# Nanobody variants against an Enterobacter asburiae tail fiber assembly protein

Target, the tail fiber assembly protein: MENNDIYFSKSNNTFYLYDLKPRYDLAGTWPPDAVLVSSEVYNEFTSEPPSGKVRGGDENGMPAWVDTPVQPNSELRKAELASLSNSYKEETYLLNMAWLAASVNDGDSEQPKKTIVEAQLDALKLKFQNDRAAIIAKYPV

Starting nanobody, numbered sequentially along the chain: QVQLVESGGGLVQAGGSLRLSCAASGSIFSSNSMGWYRQAPGKQRELVAAIIHYVITLYADSVKGRFTLSRDNAKNTVYLQMNSLKPEDTAVYYCNVIGRANYWGQGTQVTVSS

All structures and binding effects here are computational predictions, with no experimental measurement behind them.

1. Ile52 to Phe and Tyr54 to Leu in CDR2, with Val97 to Leu in CDR3, improve predicted affinity over the starting design. Phe52 keeps isoleucine's contacts with target Leu94 and Leu95 and also reaches Glu91 and Gln120. Leu54 packs against target Gln120 and hydrogen-bonds to it through the backbone, where tyrosine had no steady contact. Position 97 stays off the interface, so fuller CDR2 packing probably explains the gain. This variant becomes the reference.

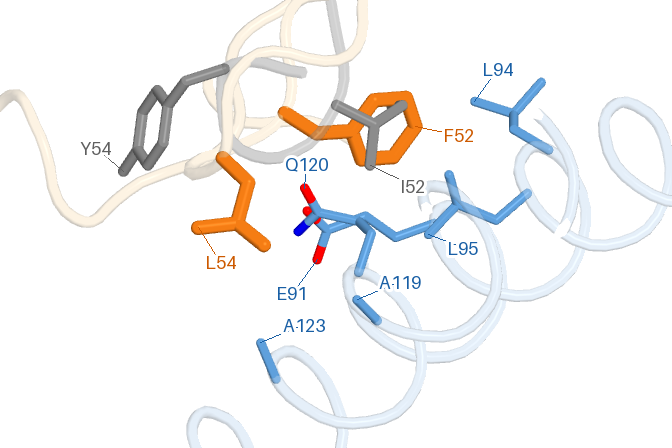
Ile52 to Phe and Tyr54 to Leu near target Leu94, Leu95 and Gln120, with old side chains gray, new ones orange and target residues blue. Throughout, dashed lines are the polar contacts of just the one model drawn; the discussion ignores those that don't recur across predictions.

2. After Ser31 to Thr in CDR1 and His53 to Trp in CDR2, predicted affinity stands above the reference. Thr31 only grazes target Lys127, losing serine's backbone hydrogen bond. Histidine touched target Gln120 and Ala123; the broader tryptophan ring also covers Leu124 and Lys127, plausibly burying more nonpolar surface. Both substitutions carry forward into the new reference.

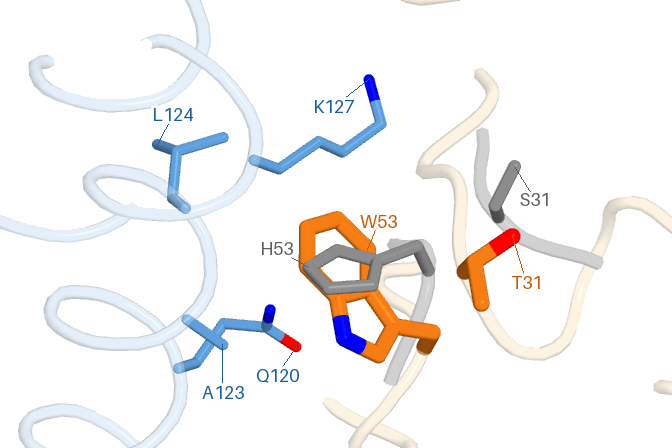
His53 to Trp and Ser31 to Thr beside target Gln120, Ala123, Leu124 and Lys127.

3. The CDR3 variant with Gly99 to His, Arg100 to Lys and Ala101 to Thr is expected to bind far worse. Gly99 made a backbone hydrogen bond to target Asn86, while the other two only brushed the helix around Ser83. Histidine may crowd this approach, but no reliable pose emerges to show it. The reference stays.

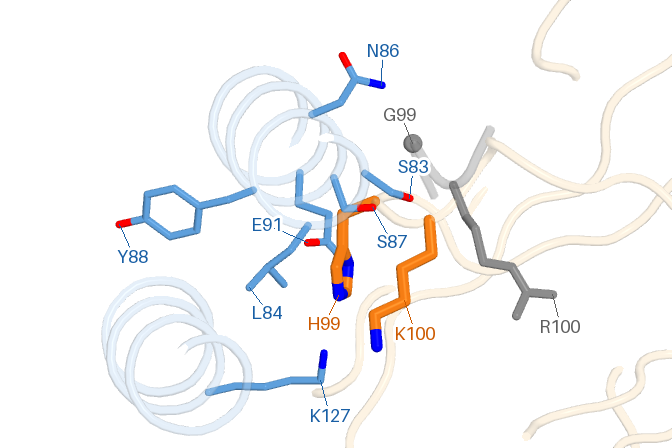
Gly99 to His and Arg100 to Lys, laid onto the reference pose near target Ser83, Asn86 and Ser87.

4. For Phe52 to Ser in CDR2, with Gly99 to Gln and Arg100 to Tyr in CDR3, the computed call is much worse, and the variant is dropped. Its placement is uncertain. Serine is too small and polar to replace a ring against target Leu94 and Leu95, though added bulk in CDR3 could also matter.

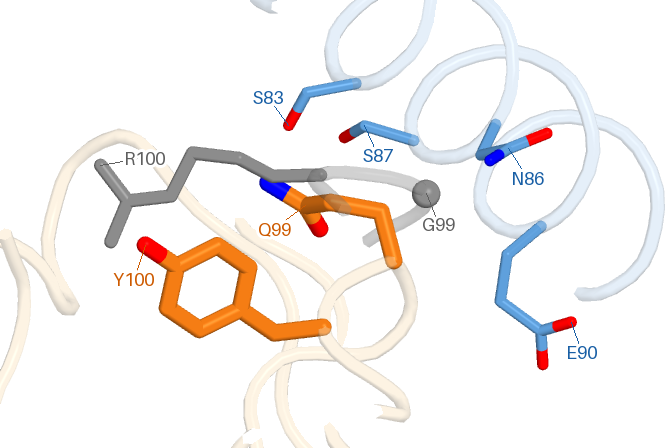
Gly99 to Gln and Arg100 to Tyr near target Ser83, Asn86, Ser87 and Glu90.

5. Trp53 to Leu, Ile56 to Val and Leu58 to Lys, all in CDR2, give a far poorer predicted binder that cannot be placed with confidence. In the reference, which stays, Ile56 contacts target Leu95, Ile116, Val117 and Gln120, and Leu58 rests on Leu94 and Ala98. Smaller side chains and a new charge probably suit this largely hydrophobic surface badly.

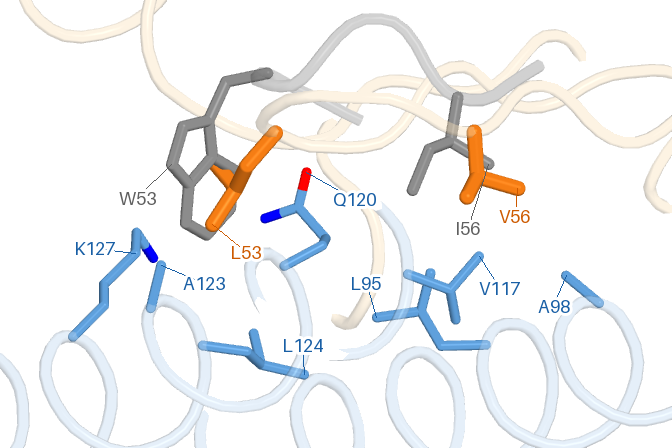
Trp53 to Leu and Ile56 to Val, laid onto the reference pose near target Leu95, Val117 and Leu124.

6. Leu54 to Met and Leu58 to Ala in CDR2, with Arg100 to Glu in CDR3, sharply weaken predicted affinity and are discarded. Leu54 lay against target Ala119 and Gln120, and alanine likely falls short of Leu58's reach to target Leu94. Without a dependable pose, these changes cannot be separated from the charge reversal at 100.

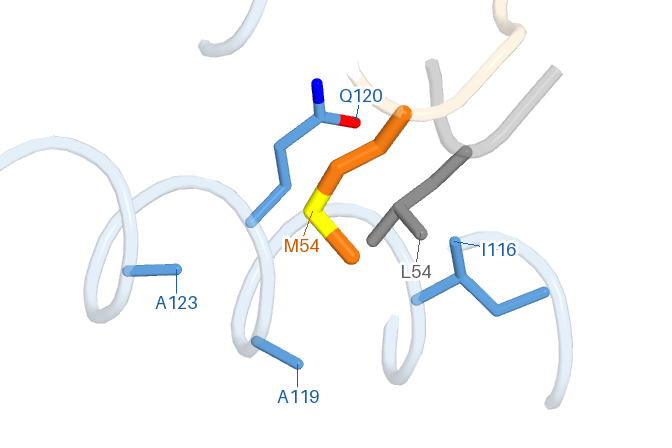
Leu54 to Met beside target Ile116, Ala119, Gln120 and Ala123.

7. After Leu54 to Gln and Ile56 to Thr in CDR2 and Asn102 to Arg in CDR3, modelled affinity stands far below the reference, which is kept. Gln54 retains only packing on target Gln120. Thr56 trades its hydrophobic contacts for a hydrogen bond to that residue, apparently a poor exchange, and binder Trp53 loses its backbone bond there. Arg102, like asparagine, hardly meets the target.

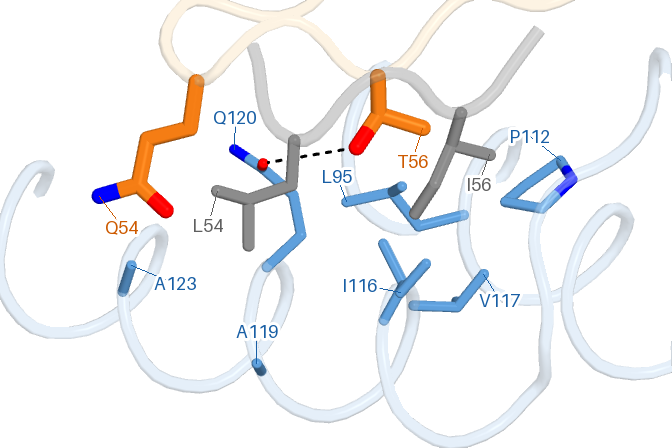
Ile56 to Thr and Leu54 to Gln near target Leu95, Ile116, Val117 and Gln120.

8. The variant with Leu58 to Ile in CDR2, plus Gly99 to Ser and Asn102 to Ala in CDR3, is predicted to bind worse and is set aside. Ile58 keeps target Leu94 and Ala98, the backbone bond at 99 moves from target Asn86 to Ser87, and Ala102 makes no steady contact. The cost may lie nearby: binder Ile98 loses target Ser87 and Leu94, and binder Asn32 loses its hydrogen bond to Lys127.

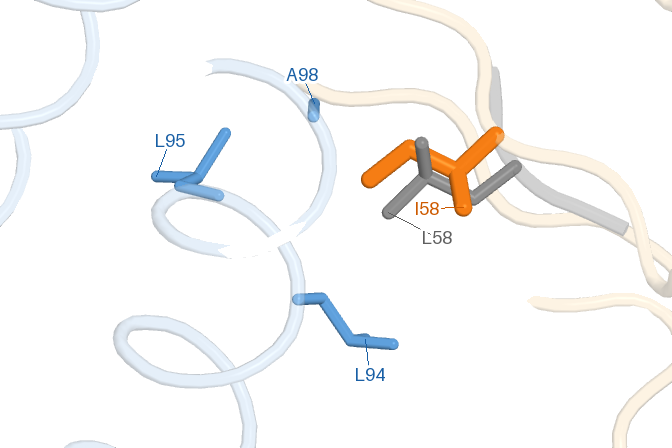
Leu58 to Ile beside target Leu94, Leu95 and Ala98.

9. For Trp53 to Thr in CDR2 and Ile98 to Asn in CDR3, the computed call is far worse, with no trustworthy pose. Ile98 packed against target Glu90, Glu91 and Leu94, and Trp53 spanned target Gln120 to Lys127. Short polar side chains probably cover too little of either patch. The reference holds.

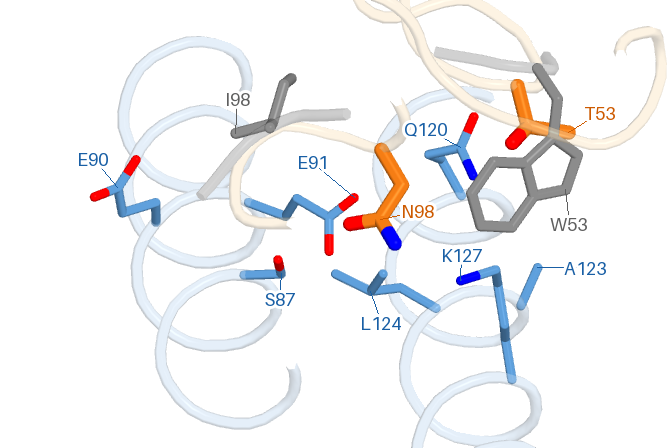
Trp53 to Thr and Ile98 to Asn, laid onto the reference pose near target Glu90, Glu91, Leu124 and Lys127.

10. Leu54 to Ser and Ile56 to Gly in CDR2, with Asn102 to Leu in CDR3, make a poorer predicted binder and are not kept. Ser54 hydrogen-bonds to target Gln120 but loses Ala119, Gly56 gives up its contacts, and binder Phe52 and Trp53 lose Gln120. Leu102 gains packing on target Ala79, Glu80 and Ser83, which may explain why the drop is milder than in variant 7.

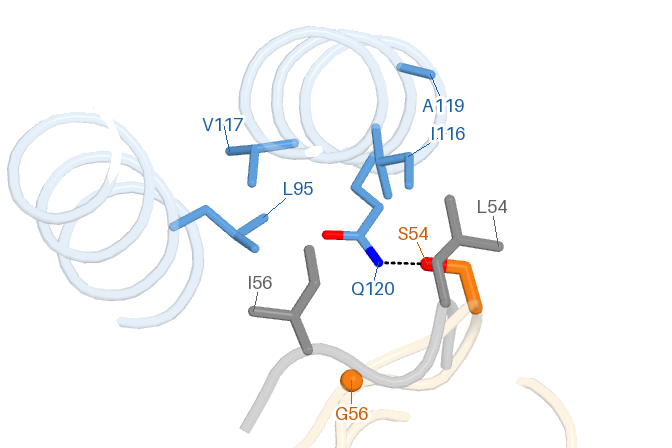
Leu54 to Ser and Ile56 to Gly near target Ile116, Val117, Ala119 and Gln120.

11. Phe52 to Val and Leu58 to Glu in CDR2, with Asn102 to Gly at the CDR3 periphery, greatly weaken predicted affinity and leave the pose unresolved. Phe52 and Leu58 both packed on target Leu94, so shrinking one and charging the other plausibly undermines that patch. The reference is unchanged.

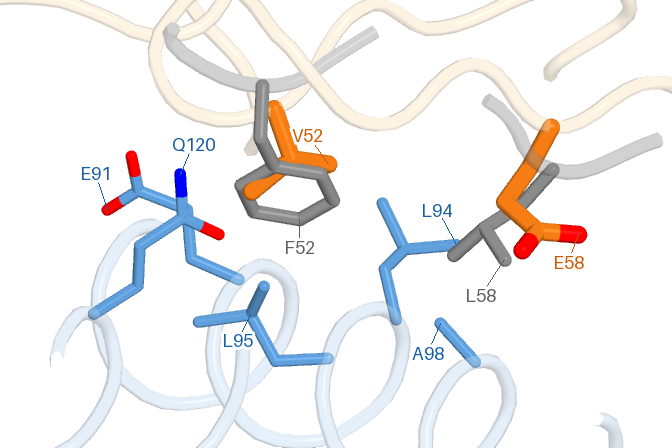
Phe52 to Val and Leu58 to Glu near target Leu94, Leu95 and Ala98.

12. After Thr31 to Phe and Asn32 to Ile in CDR1 and Asn102 to Gly in CDR3, expected affinity stands far below the reference, which remains. Phe31 still only skims target Lys127, Ile32 cannot make asparagine's hydrogen bond to it, and Gly102 has no steady contact. Binder Trp53 also loses its backbone bond to target Gln120. These changes only partly explain so large a fall.

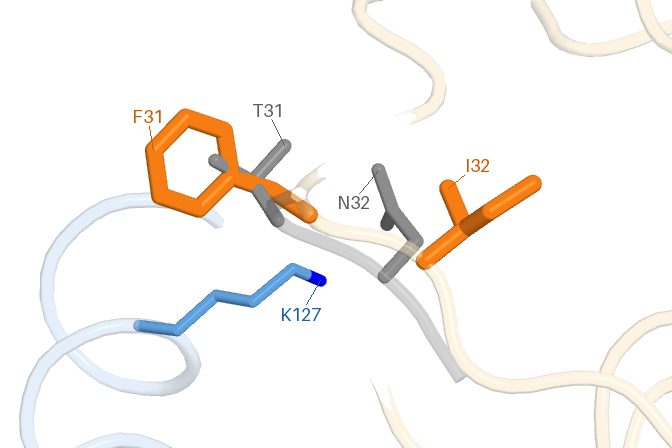
Asn32 to Ile and Thr31 to Phe beside target Lys127.

13. The variant with Trp53 to Phe and Leu58 to Ile in CDR2, plus Ile98 to Lys in CDR3, is predicted to bind much worse and is rejected. Lys98 forms a salt bridge with target Glu90, and Ile58 adds target Leu95. However, Phe53 loses target Gln120, the pose shifts, and binder framework residues Pro41 and Thr90 leave target Arg23. The smaller ring may anchor CDR2 less well.

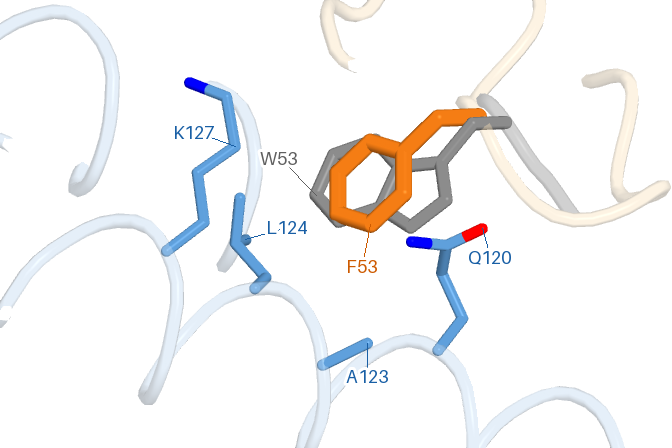
Trp53 to Phe beside target Gln120, Ala123, Leu124 and Lys127.

14. For Phe52 to Ile and Leu54 to Tyr in CDR2, with Asn102 to Asp in CDR3, the computed call is far worse, and no convincing pose forms. This undoes variant 1's CDR2 substitutions, consistent with their contacts to target Gln120 mattering. A negative charge near target Glu80 could also contribute. The reference stays.

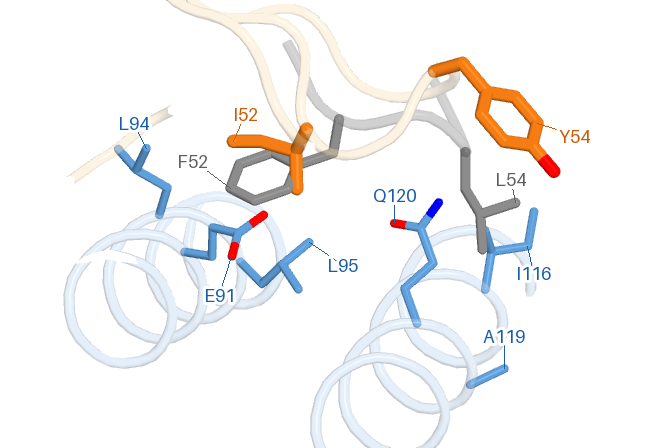
Phe52 to Ile and Leu54 to Tyr near target Leu94, Leu95, Ala119 and Gln120.

15. Leu54 to Asn in CDR2, with Ile98 to Tyr and Arg100 to His in CDR3, yields a much poorer predicted binder, which is dropped. Asparagine offers less nonpolar surface to target Ala119, and tyrosine may not fit isoleucine's place by target Glu90 and Glu91. The pose is too uncertain to tell.

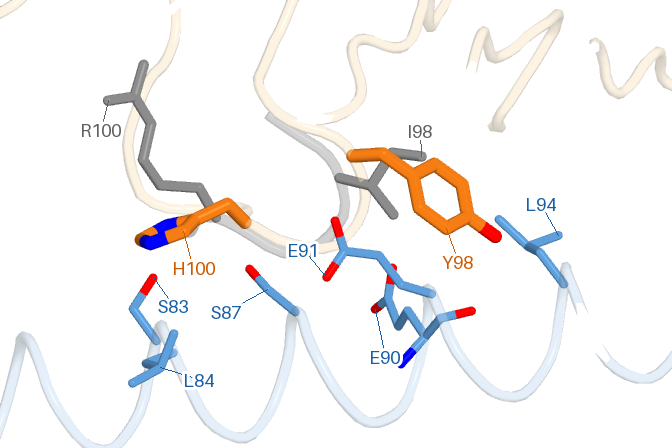
Ile98 to Tyr and Arg100 to His, laid onto the reference pose near target Ser87, Glu90 and Glu91.

16. Leu58 to Ile in CDR2, with Ile98 to Lys and Gly99 to Ser in CDR3, improves predicted affinity and becomes the reference. Ile58 keeps target Leu94 but loses Ala98. Lys98 packs on target Ser87 and Glu91 and forms a salt bridge with Glu90, while the backbone bond at 99 moves from target Asn86 to Lys127. Binder Tyr37 gains target Glu90 and binder Arg100 reaches Asp131, though binder Asn32 loses its bond to Lys127. Each substitution appeared in variant 8 or 13, so the benefit seems to depend on their combination with Trp53 and Asn102 retained.

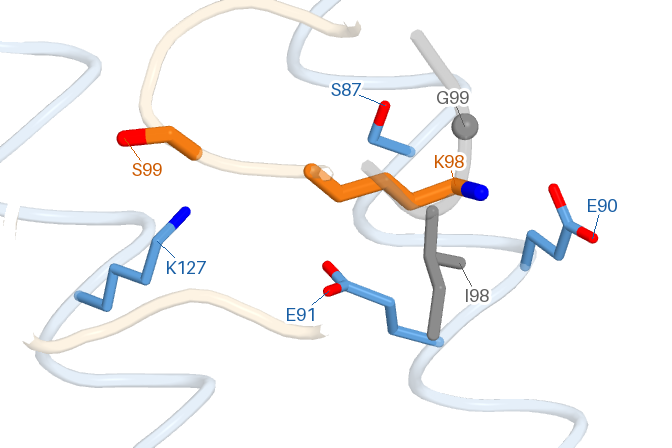
Ile98 to Lys and Gly99 to Ser near target Glu90, Glu91 and Lys127, with the old binder laid onto the new pose.

The best design overall combines variants 1, 2 and 16. It is predicted to bind far better than the start, with moderate confidence in the modelled interface.

Final sequence: QVQLVESGGGLVQAGGSLRLSCAASGSIFSTNSMGWYRQAPGKQRELVAAIFWLVITIYADSVKGRFTLSRDNAKNTVYLQMNSLKPEDTAVYYCNLKSRANYWGQGTQVTVSS

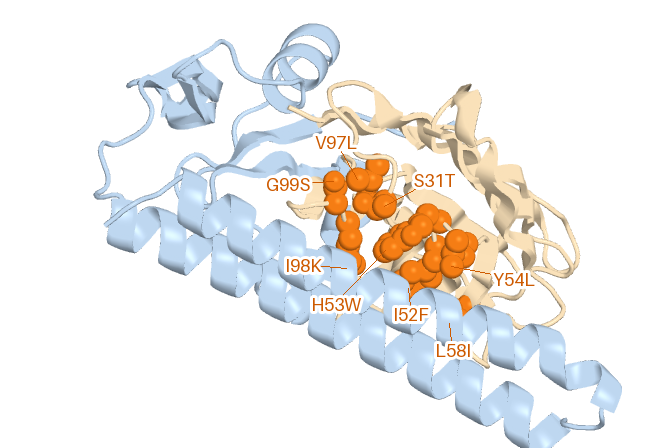
The final complex, with the target pale blue, the binder pale orange and side chains that differ from the start as orange spheres.

The predictions favor a hydrophobic CDR2 laid across the target's helices: Phe52 on Leu95 and Gln120, Trp53 along Gln120 to Lys127, Leu54 on Ala119 and Gln120, Ile56 on Leu95, Ile116 and Val117, and leucine or isoleucine at 58 on Leu94. Backbone hydrogen bonds from 53 and 54 to target Gln120 accompany this packing. In CDR3, they favor Lys98 facing target Glu90 and Arg100 forming a salt bridge with target Asp131, with a small serine between them. They disfavor smaller or polar replacements at 52, 53 and 56, polar residues at 54, charge at 58, bulk at 99 and loss of Arg100. Because substitutions always came in groups, each single-position preference remains an inference.